How does a small helical protein grip a surface where aromatic and aliphatic side chains lie among charged groups and exposed backbone? It must cover the greasy parts without stranding polar groups that would otherwise bond to water. This site on a cytochrome c from Acidobacteriota poses that problem for a 64-residue minibinder. Every structure here is computed, and every verdict on binding is derived from those models rather than measured.

Target: MSRARRFPVLAAVVAAVALASCTGEETGPPFREVAGTRLLMASVMEPAADHLWASVGWIITPEGEEKIQPQTDEEWILVRNAAVTLAESGNLLMMDRRKMDDEDWIGWSRDLIDAGDAAMQAADARDVQGEQVYFACAGCHAQYWANDPNQFRQ

Starting binder: SKADYRDMLAQLKFRLMMHPKAMAELGERHDHLERMVNSPDFDEAAFLKKLRQFNVDLKEIEAQ

Residues belong to the binder unless marked as the target's. Its first and third helices form the interface, and the starting design is the current lead.

In the first helix, M17 touches target A138. In the third, R52 rests against target P62 and forms a salt bridge with target E65. Which way do M17W and R52W push predicted binding?

Result: Sharply downward. No reliable pose emerges. Tryptophan cannot supply arginine's charge, and either large ring may crowd the interface.

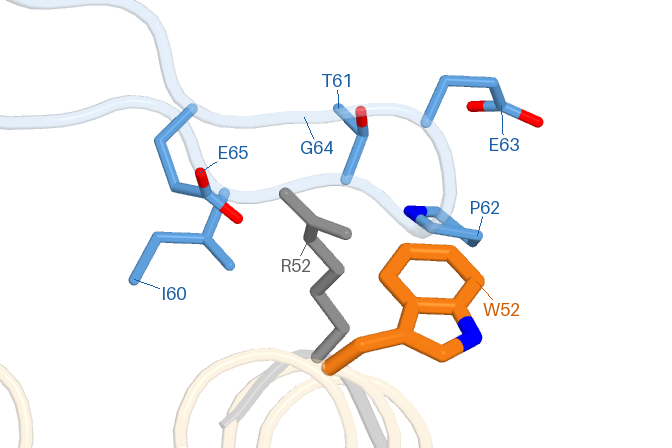
R52W overlaid on the lead's pose near target P62 and E65, with the old side chain gray, the new one orange and target residues blue. Throughout, dashed lines are the polar contacts of just the one model drawn; the text goes by what most predictions agree on, which may be fewer bonds.

D7 hydrogen-bonds to target W58 and the backbone of target G130 and E131, while F14 lies against target W53, Y134 and C137. Do D7R, F14M and M17W raise, lower or preserve predicted binding?

Result: They lower it greatly, leaving the binder's placement uncertain. Losing aspartate's hydrogen bonds, losing the phenyl ring or adding bulk at 17 could each contribute.

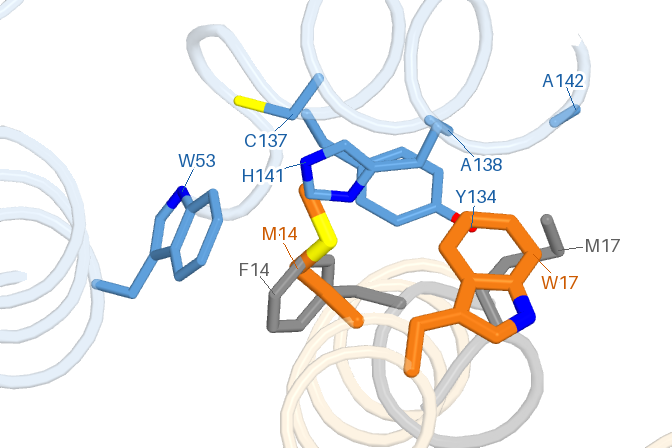
F14M and M17W near target W53, Y134 and A138.

R6 has no steady partner, V56 grazes target P62, and F14 meets the target's aromatics. Do R6Y, F14A and V56Y make the modelled binder stickier?

Result: No, far less sticky, with no dependable pose. Alanine probably leaves a gap where the ring sat, though the tyrosines may also matter.

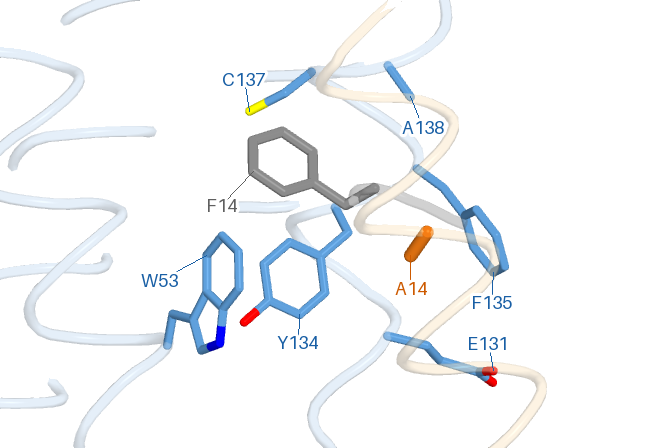
F14A beside target W53, Y134 and C137.

A10 touches target E131, L51 brushes target I60 and E65, and D7 supplies its hydrogen bonds. Is a variant with D7H, A10V and L51K predicted to bind more strongly?

Result: No, much more weakly. The model finds no convincing arrangement. Branched valine may fit poorly, or lysine may put charge too near the target's isoleucine.

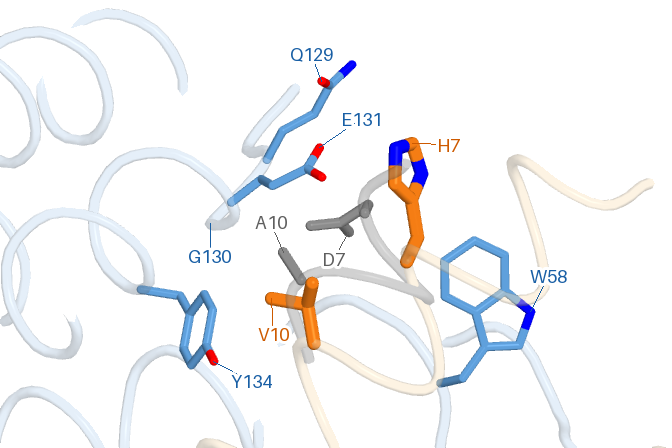
D7H and A10V near target W58, G130 and E131.

L48 only skims target E65, the partner of R52. Is predicted binding better after L48N and R52E, or not?

Result: It is far worse, and the pose is unresolved. Reversing the charge at 52 plausibly turns attraction to target E65 into repulsion.

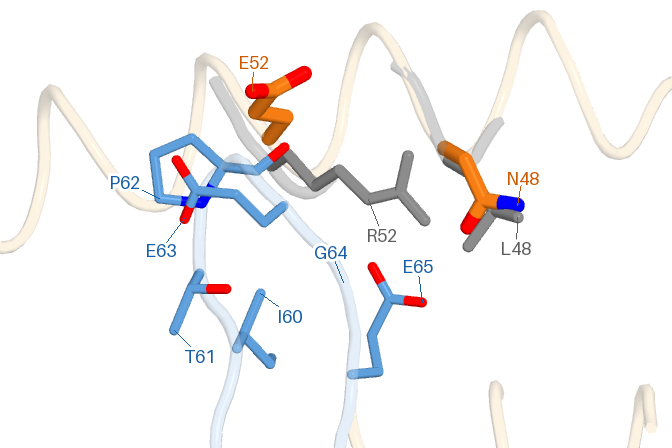
R52E and L48N overlaid on the lead's pose near target P62 and E65.

N55 lies against target I60 and hydrogen-bonds to its backbone, while A10 touches target E131. Do A10N and N55S improve predicted binding, or are they a liability?

Result: They improve it, and this becomes the current lead. N10 meets target F135, and S55 keeps both interactions with target I60. L51 now settles against target I60 and V56 against target P62, although D7 sits near the like charge of target E131. Smaller serine may let the third helix nestle closer, but neither change is tested alone.

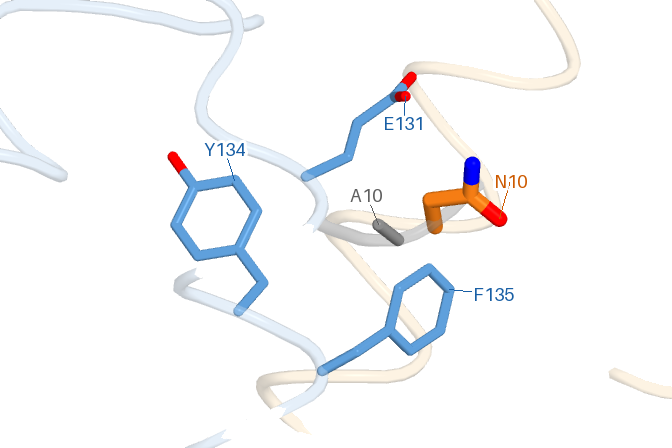
A10N beside target E131, Y134 and F135.

M8 spans target W58, I60 and E65, N10 meets target F135, and K13 has no regular contact. In which direction do M8A, N10H and K13Q move predicted binding?

Result: Steeply downward, without a trustworthy pose. Alanine likely cannot fill the space that methionine occupies.

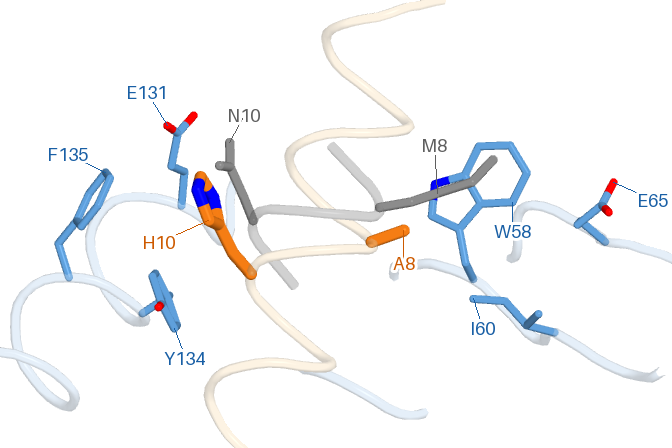
M8A and N10H near target W58, I60 and F135.

In the current lead, F14 also reaches target A138, P20 touches target W145, and L48 skims target E65. Do F14W, P20L and L48N raise, lower or preserve predicted binding?

Result: They lower it greatly. With no settled pose, the cause is unclear. Replacing proline could alter the start of the second helix.

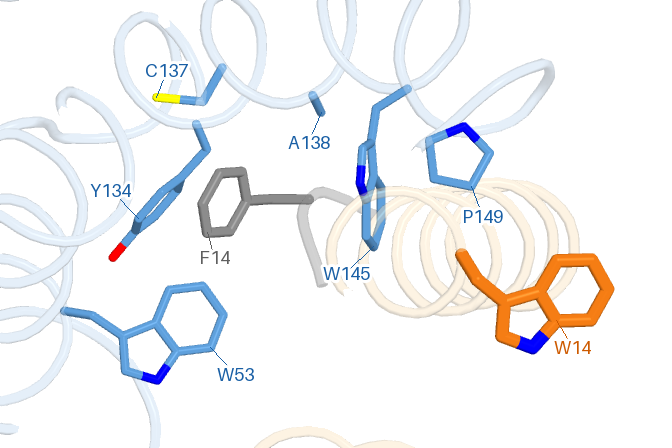
F14W overlaid on the lead's pose near target W53, Y134 and C137.

R15 has no lasting target contact, whereas R52 touches target P62 and pairs with target E65. Do R15A and R52S make the modelled binder stickier?

Result: No, much less sticky, and its position is uncertain. Short, neutral serine probably loses both of arginine's interactions.

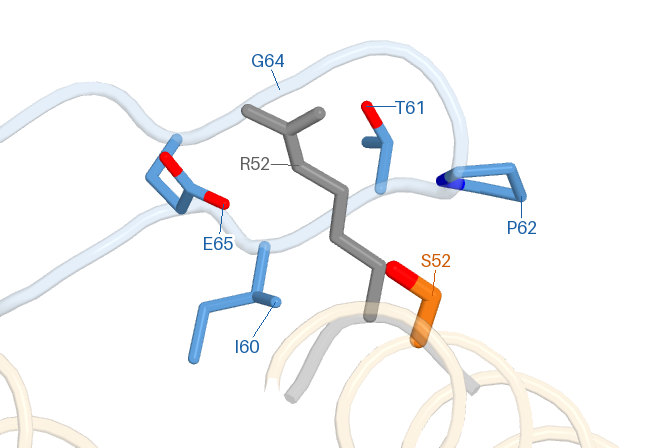
R52S near target P62 and E65.

M8 covers target W58 and I60, P20 meets target W145, and R52 pairs with target E65. Are M8R, P20G and R52P predicted to strengthen binding?

Result: No, they weaken it severely, and no credible pose appears. Charge in a greasy patch and proline within a helix are both plausible causes.

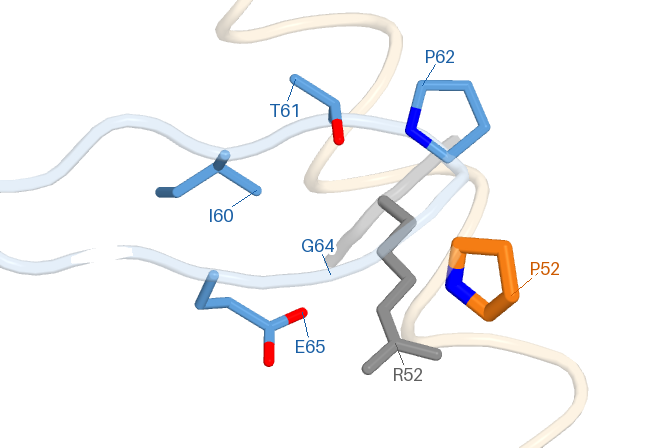
R52P overlaid on the lead's pose near target P62 and E65.

D7 lies near target E131, N10 touches target F135, and R15 lacks a steady partner. Is predicted binding better after D7E, N10A and R15M?

Result: It is about unchanged, so the current lead stays. E7 lies against target W58 and E131 and forms a salt bridge with target K67. A10 touches target E131 and F135, M15 finds no partner, and M17 gains target A142. These added contacts bring no clear benefit, for reasons the models leave open.

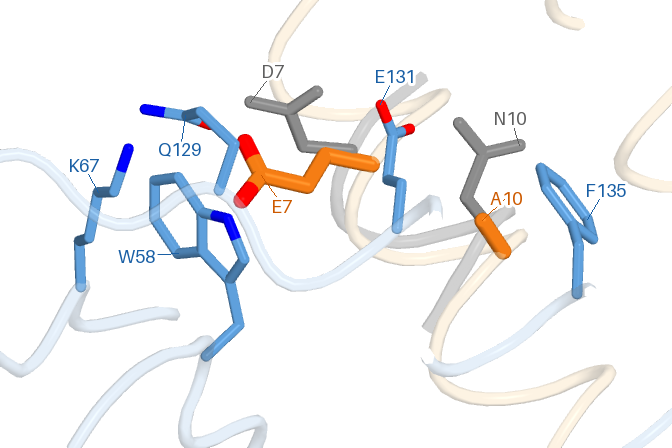
D7E and N10A near target W58, K67, E131 and F135.

Q11 hydrogen-bonds to the backbone of target W58 and lies against target W58 and Y134. L12 touches target I60, and R15 has no steady contact. Do Q11N, L12K and R15K help predicted binding, or are they a liability?

Result: They are a serious liability, yielding no reliable pose. Asparagine may fall short of the backbone, and lysine is a poor partner for isoleucine.

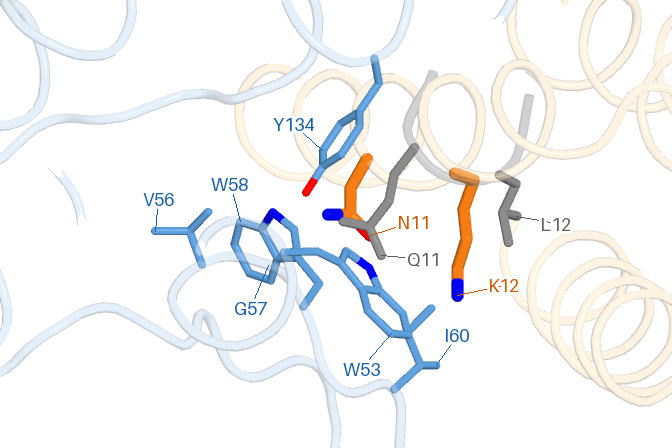
Q11N and L12K near target W58, I60 and Y134.

M8 and F14 both cover nonpolar target surface, while H19, in a loop, has no stable contact. Which way do M8E, F14T and H19D push predicted binding?

Result: Far downward, with the placement unresolved. Glutamate at 8 may repel target E65, and threonine offers much less surface than phenylalanine.

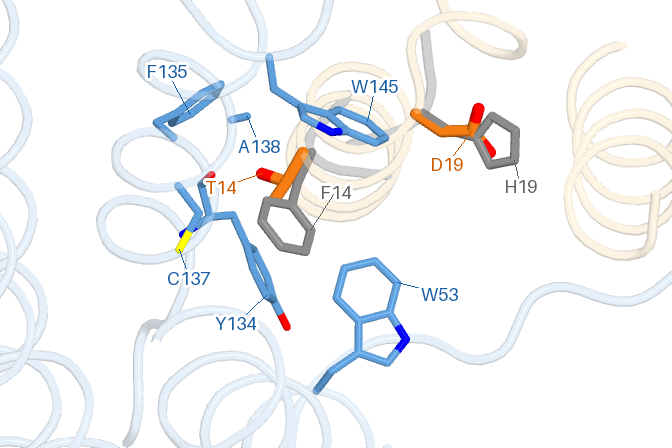
F14T and H19D overlaid on the lead's pose near target Y134, C137 and W145.

M8 and R52 both contact target E65. Do M8E and R52H raise, lower or preserve predicted binding?

Result: They lower it greatly, and no firm pose forms. An added acid and a shorter, mostly neutral histidine probably make this region inhospitable to the target's glutamate.

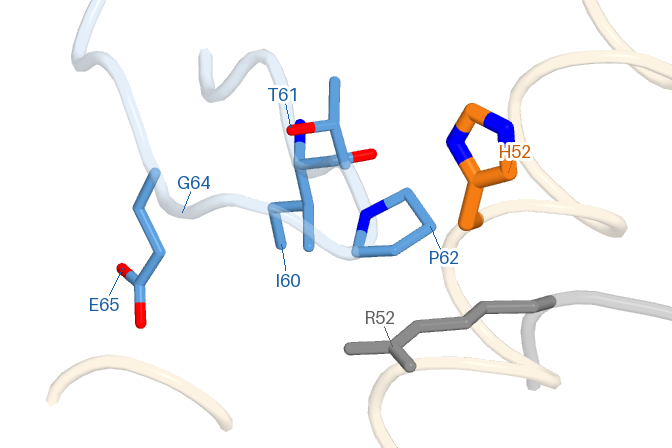
R52H near target P62 and E65.

N10 touches target F135, F14 meets target W53, Y134, C137 and A138, and M17 touches target A138. Do N10D, F14W and M17A make the modelled binder stickier?

Result: No, about equally sticky, and the current lead stands. D10 loses steady contact, W14 lies against target E131 and Y134, and A17 still reaches target A138. Tryptophan can apparently serve at 14, so its earlier loss may reflect the accompanying changes.

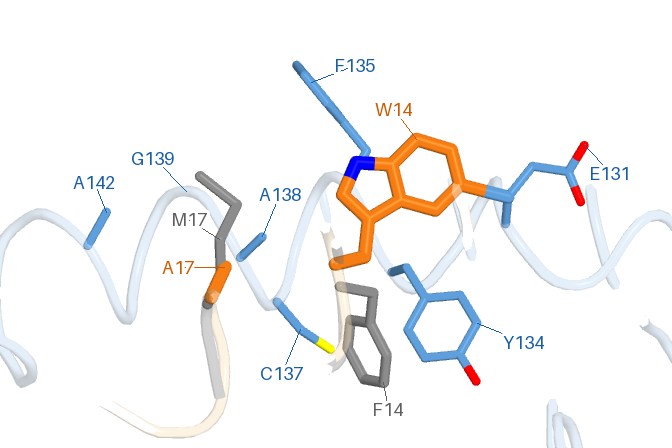
F14W and M17A near target E131, Y134 and A138.

D7 sits near the negative charge of target E131, N10 touches target F135, and M17 touches target A138. Is a variant with D7Y, N10A and M17V predicted to bind more strongly?

Result: Yes, much more strongly, and it becomes the current lead. Y7 lies against target G57, W58, Q129, G130 and Y134 and hydrogen-bonds to the backbone of target G130. A10 touches target E131 and F135, and V17 reaches target A138, H141 and A142. Tyrosine plausibly relieves repulsion while offering both a ring and a polar tip, and compact valine seems to suit the target helix. Their separate contributions are unknown.

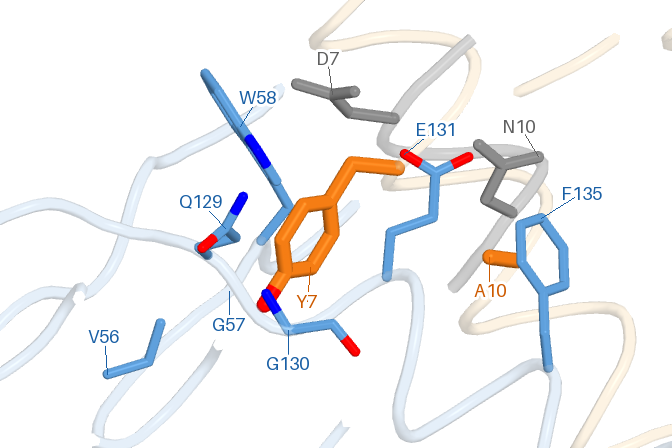
D7Y and N10A near target W58, G130, E131 and F135.

A10 touches target E131 and F135, while Q11 and S55 hydrogen-bond to the backbone of target W58 and I60, respectively. Is predicted binding better after A10R, Q11K and S55R, or not?

Result: It is far worse, with no dependable pose. These long, charged side chains may crowd the interface and disrupt its backbone hydrogen bonds.

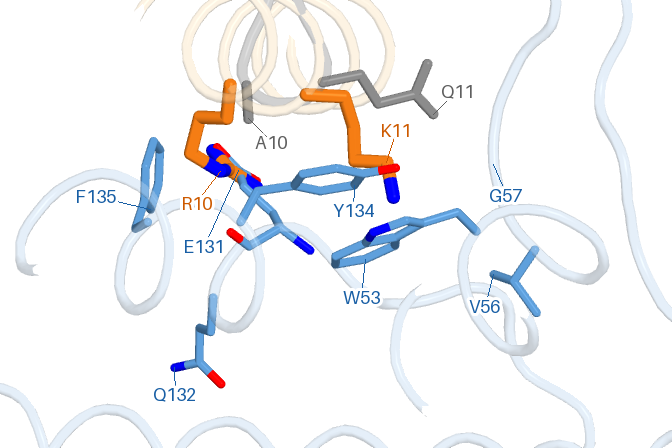
Q11K and A10R overlaid on the lead's pose near target E131, Y134 and F135.

M8 covers target W58 and I60, R52 pairs with target E65, and S55 bonds to the backbone of target I60. Do M8F, R52M and S55I improve predicted binding, or are they a liability?

Result: They are a major liability, leaving the pose uncertain. Extra greasy surface apparently cannot replace the salt bridge and side-chain hydrogen bonding, and rigid phenylalanine may fit poorly.

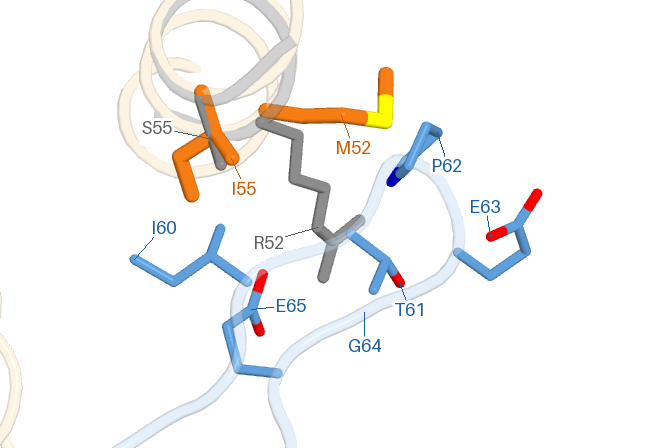
R52M and S55I overlaid on the lead's pose near target I60, P62 and E65.

The best design carries D7Y, M17V and N55S, with position 10 back to alanine. Its interface is confidently modelled, and it is predicted to bind far better than the start.

Final binder: SKADYRYMLAQLKFRLVMHPKAMAELGERHDHLERMVNSPDFDEAAFLKKLRQFSVDLKEIEAQ

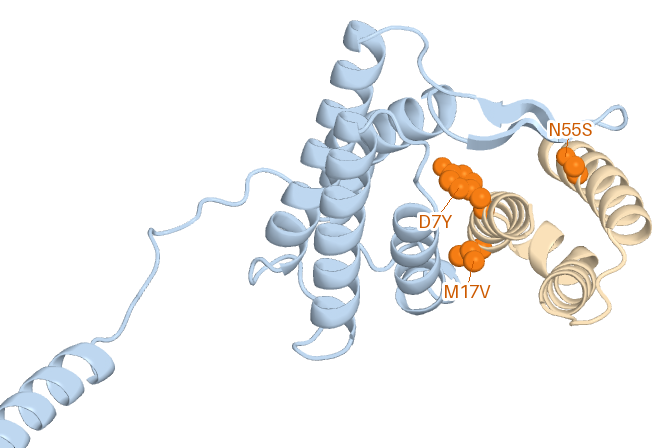
The final complex, with the target pale blue, the binder pale orange and side chains that differ from the start as orange spheres.

Because changes always came in groups, the lessons for single positions are inferences. Along the first helix, the predictions favor tyrosine at 7 beside target W58, G130 and Y134, flexible methionine at 8 and leucine at 12 over target I60, and glutamine at 11 reaching the backbone of target W58. They favor a small residue at 10, an aromatic ring at 14 against target Y134, and compact valine at 17, with M18 extending to target H141 and W145.

On the third helix, they favor arginine at 52 for target P62 and E65, since every variant replacing it fares far worse, and a small hydrogen-bonding residue at 55, flanked by nonpolar L51 and V56. They disfavor charge at 8 or 12, loss of the ring at 14, tryptophan at 17, and long or greasy side chains in place of the hydrogen-bonding groups at 11 and 55.